Designing a minibinder against an ArsR-type helix-turn-helix protein

The target is an HTH arsR-type domain-containing protein from Rhodobacterales, or possibly one domain of it: MKHESHSPEDVDVFASQFAALGSEHRLSVLRTLVRAGPEGLSIGALGERCGITGSTLTHHMKILAAAGLVTQEKQGRSIICVAAEMDVMRALSDYLLSECCADCPTEKDADHG

The starting design is a minibinder of 65 residues: LFDFLEENAESGNWEEHRRILREEAEQARRRWKESGMSPEIVRTAYPILIFLVDEMVDYFARQHQ

Predicted structure:
């Protein structure tokens, strides 16, 4: 782990979010949920809007949820997907703008490569 | 980015705000490259930052219609 800046847990969070959004499909899923607003979308509606369905969408949602970018809420027999609050997006953008990758454990992607 | 949009919410020129923030994102990309960040990390980070700019601008524009 890098010793440089800060808590390894914060770096793990941002690294998770970065990895989760490095896929065009997962970016599209998150964009769709952000646009849906606080009421969110059922899994089915999300799939229709973003064009990703079935177990593939479920897998993407697990990755996004593990990164803290989305949540899932049970409403009756449905699971409603909601994007994280804009504070989460703000924190990620602040990280990228001020100290991106200076604090990231990016040794596998080092510029010598 | 978020603070800029909060501070300029009453001006209402969201496309100008988008342009300014996208330029800041591009300047960040240039700084990353100049500091020696790997090209693959830059290629991944920049689209994420642009996404965040666009969604934040759209969010504030909707809040102030």
């Amino acid at each position: 782990m890098k010793h440089e800046s800060h808590s390894p847990e914060d770096v793990d969070v941002f690294a998770s979010q970065f990895a989760a959004l490095g896929s065009e499909h997962r970016l599209s899923v998150l964009r769709t949920l952000v646009r849906a607003g606080p009421e969110g979308l059922s899994i089915g509606a999300l799939g229709e809007r973003c064009g990703i369905t079935g177990s593939t969408l479920t897998h993407h949602m697990k990755i996004l949820a593990a990164a803290g970018l989305v949540t899932q809420e049970k409403q009756g027999r449905s699971i409603i997907c909601v994007a994280a609050e804009m504070d989460v997006m703000r924190a990620l953008s602040d990280y990228l703008l001020s100290e991106c990758c200076a604090d990231c454990p990016t040794e596998k992607d080092a510029d010598h490569g | 980015l978020f603070d800029f949009l909060e501070e300029n919410a009453e001006s209402g020129n969201w496309e100008e705000h988008r342009r300014i923030l996208r330029e800041e994102a591009e300047q960040a990309r240039r700084r990353w490259k100049e500091s020696g960040m790997s090209p693959e990390i830059v290629r991944t980070a920049y689209p994420i930052l642009i996404f965040l700019v666009d969604e934040m601008v759209d969010y504030f524009a909707r809040q102030h219609q």

The site on the target is largely helical and hydrophobic. Target Phe18, Leu21 and Leu96 form one patch, Leu27, Leu30 and Val34 another, and Met86, Met89, Leu92 and Leu97 extend the nonpolar surface. Charged target residues, including Arg31, Arg35 and Arg90, lie alongside. The binder lays its third helix across this site, from Ile41 to Tyr59, with support from its first three residues and from Trp32 in its second helix.

All structures and binding changes described here are computed predictions, not experimental observations. Each design makes one or more swaps in the template, meaning the best binder so far.

Design 1. Phe2Tyr/Tyr59Ile alters two aromatic residues of the binder. Phe2, in the first helix, rests against target Met86 and Arg90, and Tyr59, in the third, meets the same methionine. The variant is predicted to bind about equally well, so the template stays. Both new side chains keep those partners, and binder Phe60 also reaches target Met86. The pair seems tolerated, although one swap could be offsetting the other.

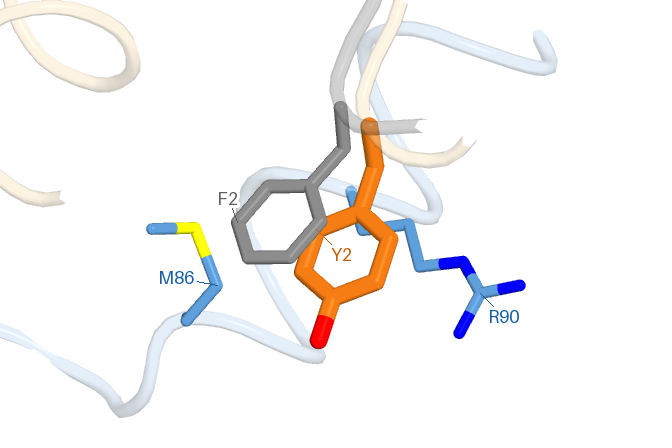
Phe2Tyr beside target Met86 and Arg90, with the old side chain in gray, the new one in orange and target residues in blue. Dashes in these pictures mark polar contacts in a single prediction; the text goes by what most predictions agree on, which may be fewer bonds.

Design 2. Gly12Lys/Pro47Arg changes a loop glycine with no stable target contact and a third-helix proline that only grazes target Leu27. In the model, this variant looks like a better binder, and it becomes the template. Lys12 makes no lasting contact, but Arg47 lies against target Leu27 and Glu24 and forms a salt bridge with the glutamate. That charge pair is a plausible source of the gain, and removing a proline may also steady the helix, but neither swap is tested alone.

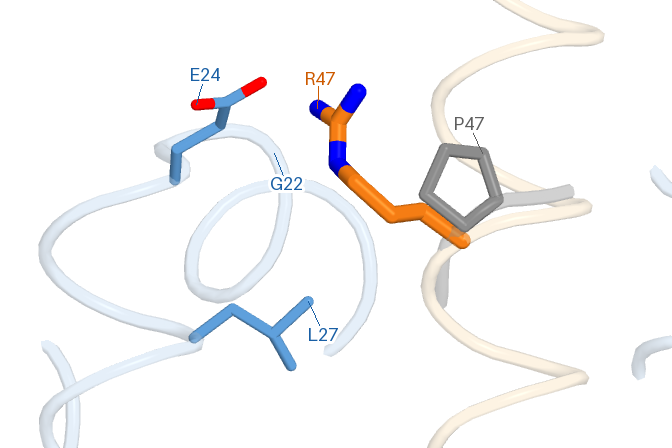
Pro47Arg with target Gly22, Glu24 and Leu27.

Design 3. Val42Thr puts a hydroxyl at a third-helix position that has no regular partner on the target. Predicted engagement remains steady, and the swap is not kept. Threonine makes no stable contact either. It is close to valine in size and branching, which probably makes it an easy substitute outside the interface.

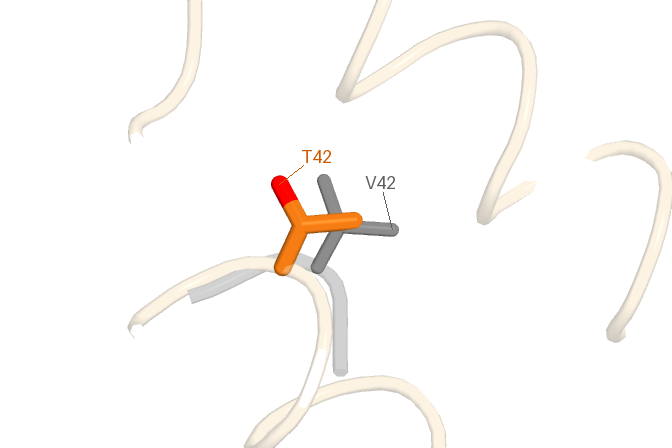
Val42Thr, with no target residue near enough to draw.

Design 4. Phe51Asp replaces a ring in the middle of the third helix that lies against target Leu27, Leu30 and Arg31. What happens to predicted binding is that it drops sharply, and the template is unchanged. The variant cannot be placed on the target with confidence, so its contacts are unknown. A likely reason is that aspartate removes a broad nonpolar surface and brings a charge next to leucines, where shedding its water is costly.

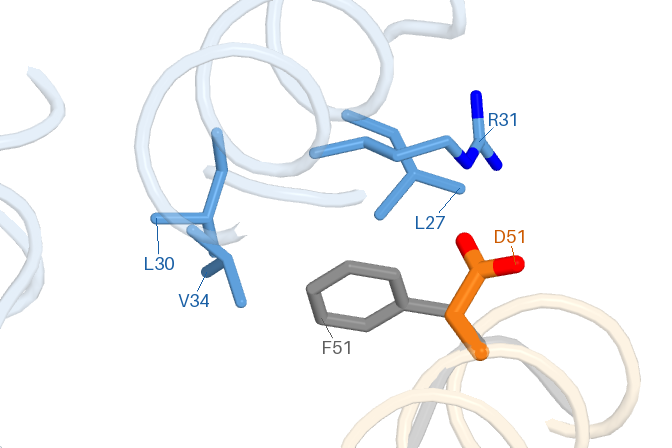
Phe51Asp laid onto the template's pose, with target Leu27, Leu30, Arg31 and Val34.

Design 5. Thr44Asn changes one of the third-helix residues that touch target Phe18. The variant is expected to bind about as well as the template, which keeps Thr44. Asparagine touches the same ring, suggesting that either small polar side chain can supply this contact.

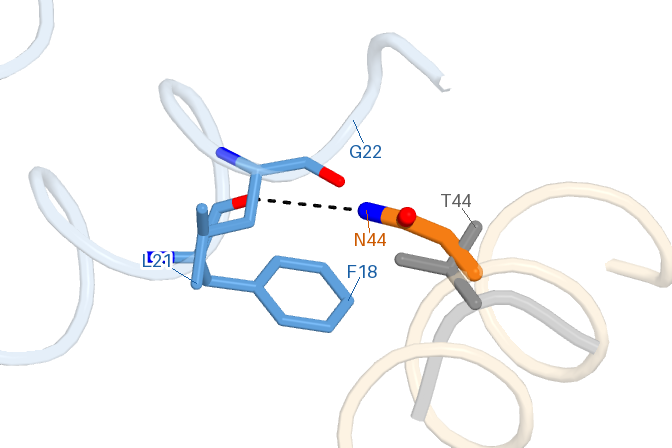
Thr44Asn with target Phe18, Leu21 and Gly22.

Design 6. Phe2Glu/Met37Phe replaces the ring beside target Met86 and Arg90, together with a loop methionine that just brushes target Cys100. The variant looks like a far worse binder in the prediction and is dropped. No reliable bound arrangement emerges. Glutamate might seem a good partner for target Arg90, but it would cover Met86 poorly. Loss of the ring is thus a reasonable explanation, although the bulky Phe37 could also contribute.

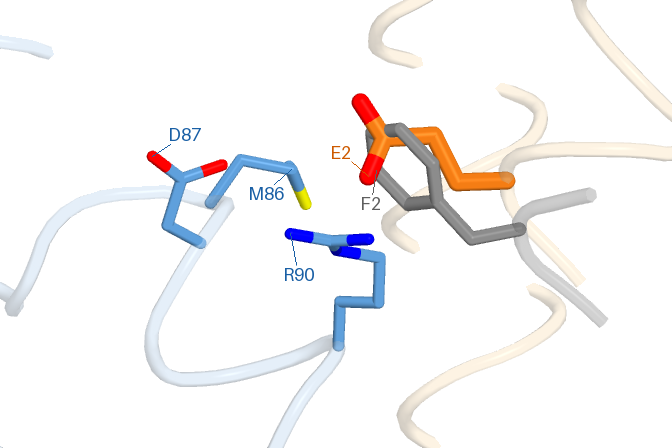
Phe2Glu with target Met86, Asp87 and Arg90.

Design 7. Glu40Trp/Leu49Ile makes two swaps in the third helix, where Glu40 has no stable target contact and Leu49 sits against target Leu96 and Leu97. Modelled engagement fades, and neither swap is kept. Trp40 reaches target Phe18 and Gly22, and Ile49 retains both leucines, but binder Ile41 loses touch with Phe18. The tryptophan may crowd its neighbor, or the beta-branched isoleucine may suit the helix less well. Either way, a new contact need not improve a design.

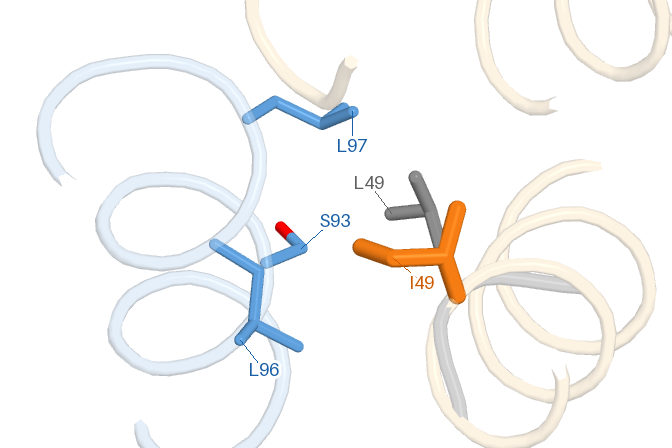
Leu49Ile with target Ser93, Leu96 and Leu97.

Design 8. Leu1Met changes the binder's first residue, which leans on target Leu97. Predicted binding goes up, and this design becomes the template. Met1 keeps the same partner. Elsewhere, binder Leu49 gains a contact with target Ser93, while binder Met56 loses target Met89 and Arg90. The flexible, unbranched methionine may settle more comfortably against Leu97, but these mixed changes do not clearly explain the gain.

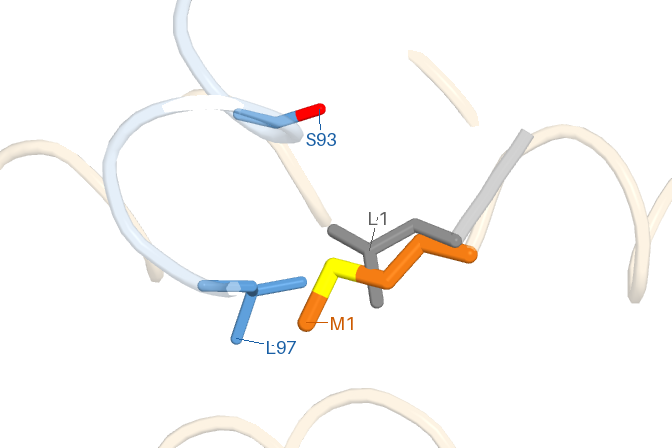
Leu1Met with target Ser93 and Leu97.

Design 9. Glu34Ala removes a charge from the binder's second helix, at a position with no persistent target contact. The variant is predicted to bind about equally well and is not carried forward. Alanine finds no partner either, so the glutamate probably adds little to the interface.

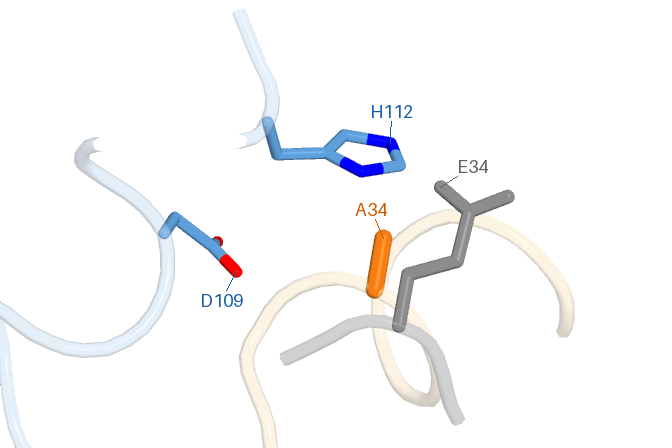
Glu34Ala with target Asp109 and His112.

Design 10. Phe51Tyr adds a hydroxyl to the ring that meets target Leu27, Leu30 and Arg31. The modelled variant looks like a worse binder than the template, so Phe51 stays. Tyrosine touches the same residues, but the salt bridge from binder Glu55 to target Arg35 disappears, as do the contacts of binder Met37 with target Cys100 and binder Ile41 with target Phe18. Making room for the hydroxyl may shift the whole binder.

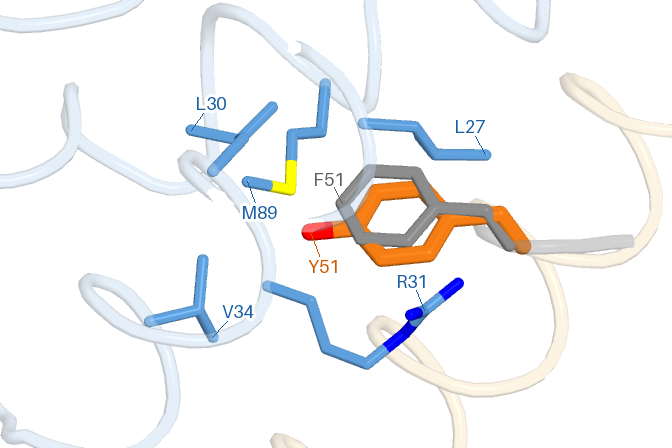
Phe51Tyr with target Leu27, Leu30, Arg31, Val34 and Met89.

Design 11. His17Ile places a hydrophobic side chain at a second-helix position outside the interface. Computed engagement holds level, and the template stays. Ile17 has no stable target contact. Binder Ile41 again parts from target Phe18, which suggests that this loss alone does not account for designs 7 and 10.

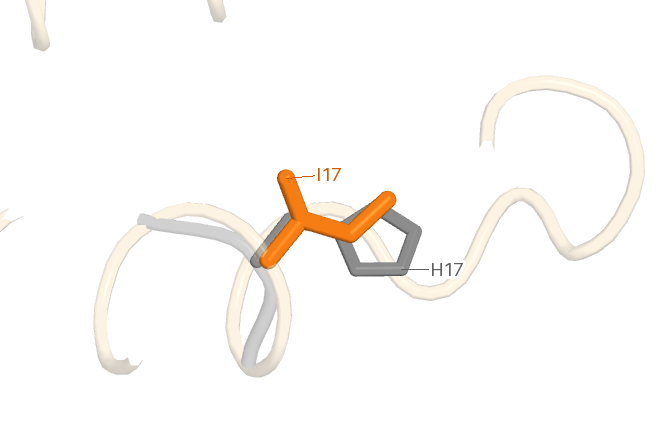
His17Ile, with no target residue close enough to show.

Design 12. Phe2Ile exchanges the ring against target Met86 and Arg90 for a smaller, branched side chain. What happens to predicted binding is that it goes down, and Phe2 is retained. Ile2 still touches Arg90 but no longer reaches Met86, and an added contact between binder Glu55 and target Arg35 does not make up the difference. Hydrophobicity alone appears insufficient at position 2.

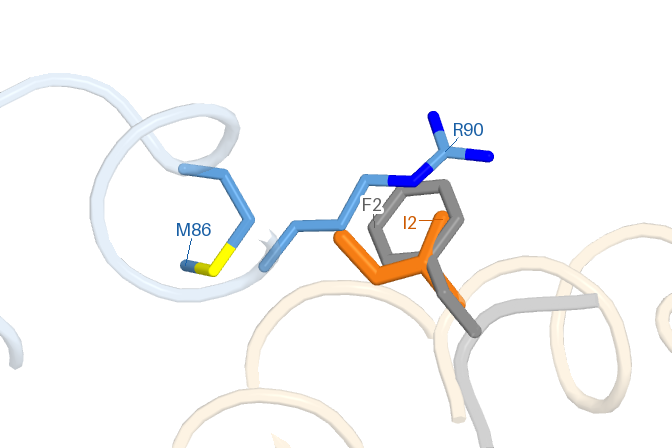
Phe2Ile with target Met86 and Arg90.

Design 13. Phe51Val shortens the side chain facing target Leu27, Leu30 and Arg31 while keeping it nonpolar. The variant is expected to bind less well and is set aside. Val51 keeps Leu27 and Arg31 but misses Leu30, and binder Glu55 loses its salt bridge to target Arg35. Valine is probably too small to fill the space that the ring occupies.

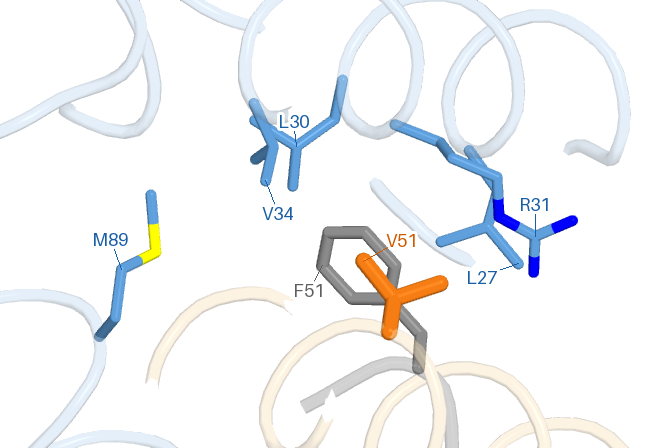
Phe51Val with target Leu27, Leu30, Arg31, Val34 and Met89.

Design 14. Asp3Ile/Phe51Glu replaces a first-helix aspartate paired with target Arg90, along with the ring on target Leu27, Leu30 and Arg31. The variant looks like a weaker binder in the model and is not kept. Ile3 has no lasting contact. Glu51 touches Leu27 and forms a salt bridge with Arg31, but misses Leu30. Binder Glu55 also loses its bridge to target Arg35, and binder Trp32 leaves target Cys100. The new charge pair may explain why this design suffers less than the one with the shorter Asp51, but the cost cannot be divided between the two swaps.

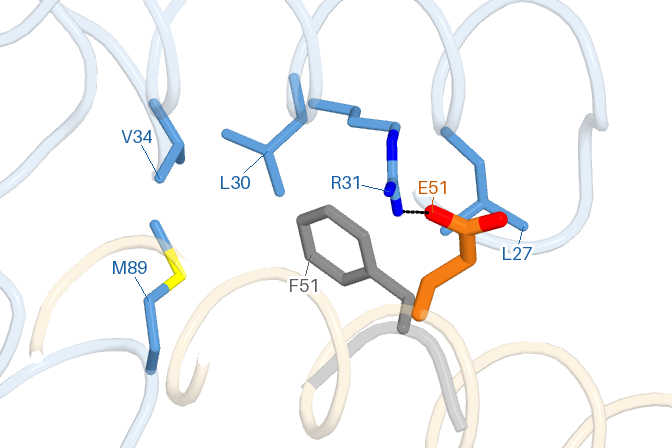
Phe51Glu with target Leu27, Leu30, Arg31, Val34 and Met89.

Design 15. Val53Ala trims a third-helix residue that has no stable contact with the target. Predicted engagement intensifies, and the variant becomes the template. Ala53 also stays out of the interface, yet binder Met56 regains target Met89 and Arg90, and the binder's own Glu24 reaches target Leu97. Binder Met37 loses target Cys100. The benefit is presumably indirect: alanine favors a helix more than valine does, and its smaller size may let the binder's helices settle differently.

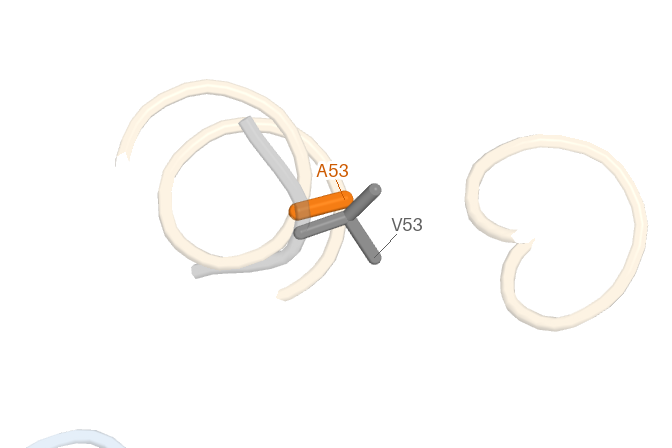
Val53Ala, with no target residue near enough to draw.

Design 16. Phe2Ile is now made in the template carrying Ala53, where Phe2 still rests on target Met86 and Arg90. Predicted binding falls steeply, and the swap is discarded. This time Ile2 touches both partners. Binder Met56 loses target Arg90 and binder Ile41 loses target Phe18, while binder Trp32 gains target Cys101. The contacts do not explain the size of the drop. Since isoleucine fares worse with or without Met86, the flat shape of the ring may be what matters.

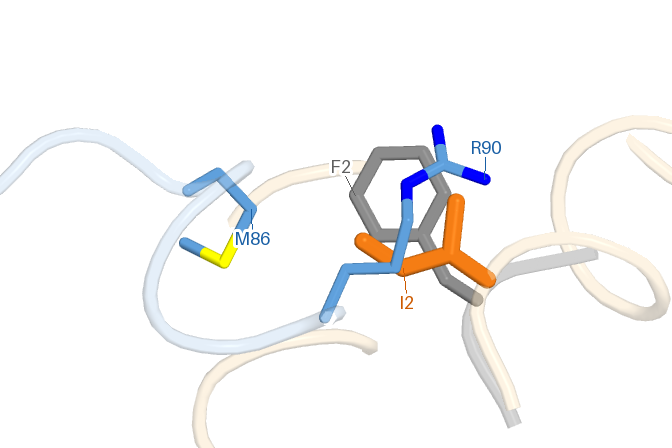
Phe2Ile in the Ala53 template, with target Met86 and Arg90.

Design 17. Tyr59Val shrinks the residue late in the third helix that covers target Met86. The variant is predicted to bind worse, so Tyr59 stays. Val59 still touches Met86, but its surroundings rearrange. Binder Met56 loses target Met89 and Arg90, binder Phe2 picks up Met89, and binder Glu55 leaves target Val34 and forms a salt bridge with target Arg31. Valine may be too small to hold this end in place. The larger isoleucine is tolerated alongside Tyr2 in design 1, so a ring may not be essential here.

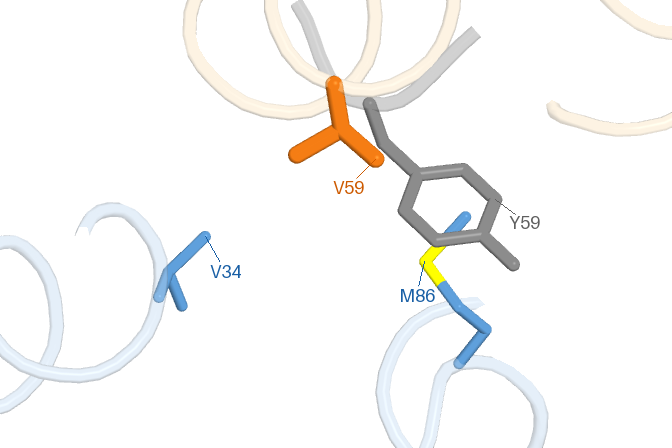
Tyr59Val with target Val34 and Met86.

The best design overall is design 15, which carries Leu1Met/Gly12Lys/Pro47Arg/Val53Ala. It is predicted to bind far better than the starting design, and its interface is modelled with confidence.

Its sequence is: MFDFLEENAESKNWEEHRRILREEAEQARRRWKESGMSPEIVRTAYRILIFLADEMVDYFARQHQ

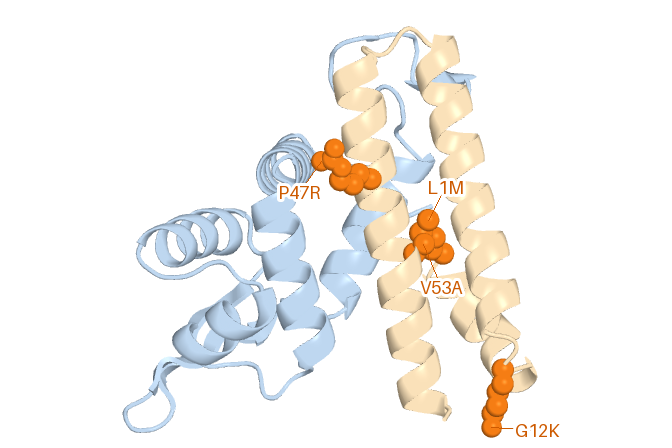
The final complex, with the target in pale blue, the binder in pale orange and the side chains that differ from the start as orange spheres.

For this target, the predictions favor a helix with a broad hydrophobic face. Binder Ile48 covers target Phe18, Leu21 and Leu96, Leu49 meets target Leu96 and Leu97, and Leu52 and Met56 gather around target Met89. The case for these residues rests mainly on their contacts, since none is swapped alone. The clearest preference is for phenylalanine at binder position 51, against target Leu27, Leu30 and Arg31. An aromatic ring at position 2 and a sizeable side chain at 59 are favored beside target Met86, and methionine is preferred to leucine at position 1.

Around that face, the favored design pairs charges: binder Arg47 with target Glu24, binder Glu55 with target Arg35, and binder Asp3 with target Arg90. Away from the target, alanine is preferred to valine at binder position 53, while the swaps tried at 17, 34 and 42 make little difference, as does asparagine at the contact position 44. The predictions argue against putting an acid, a hydroxyl or a small side chain at 51, removing the ring at 2, or shrinking 59 to valine.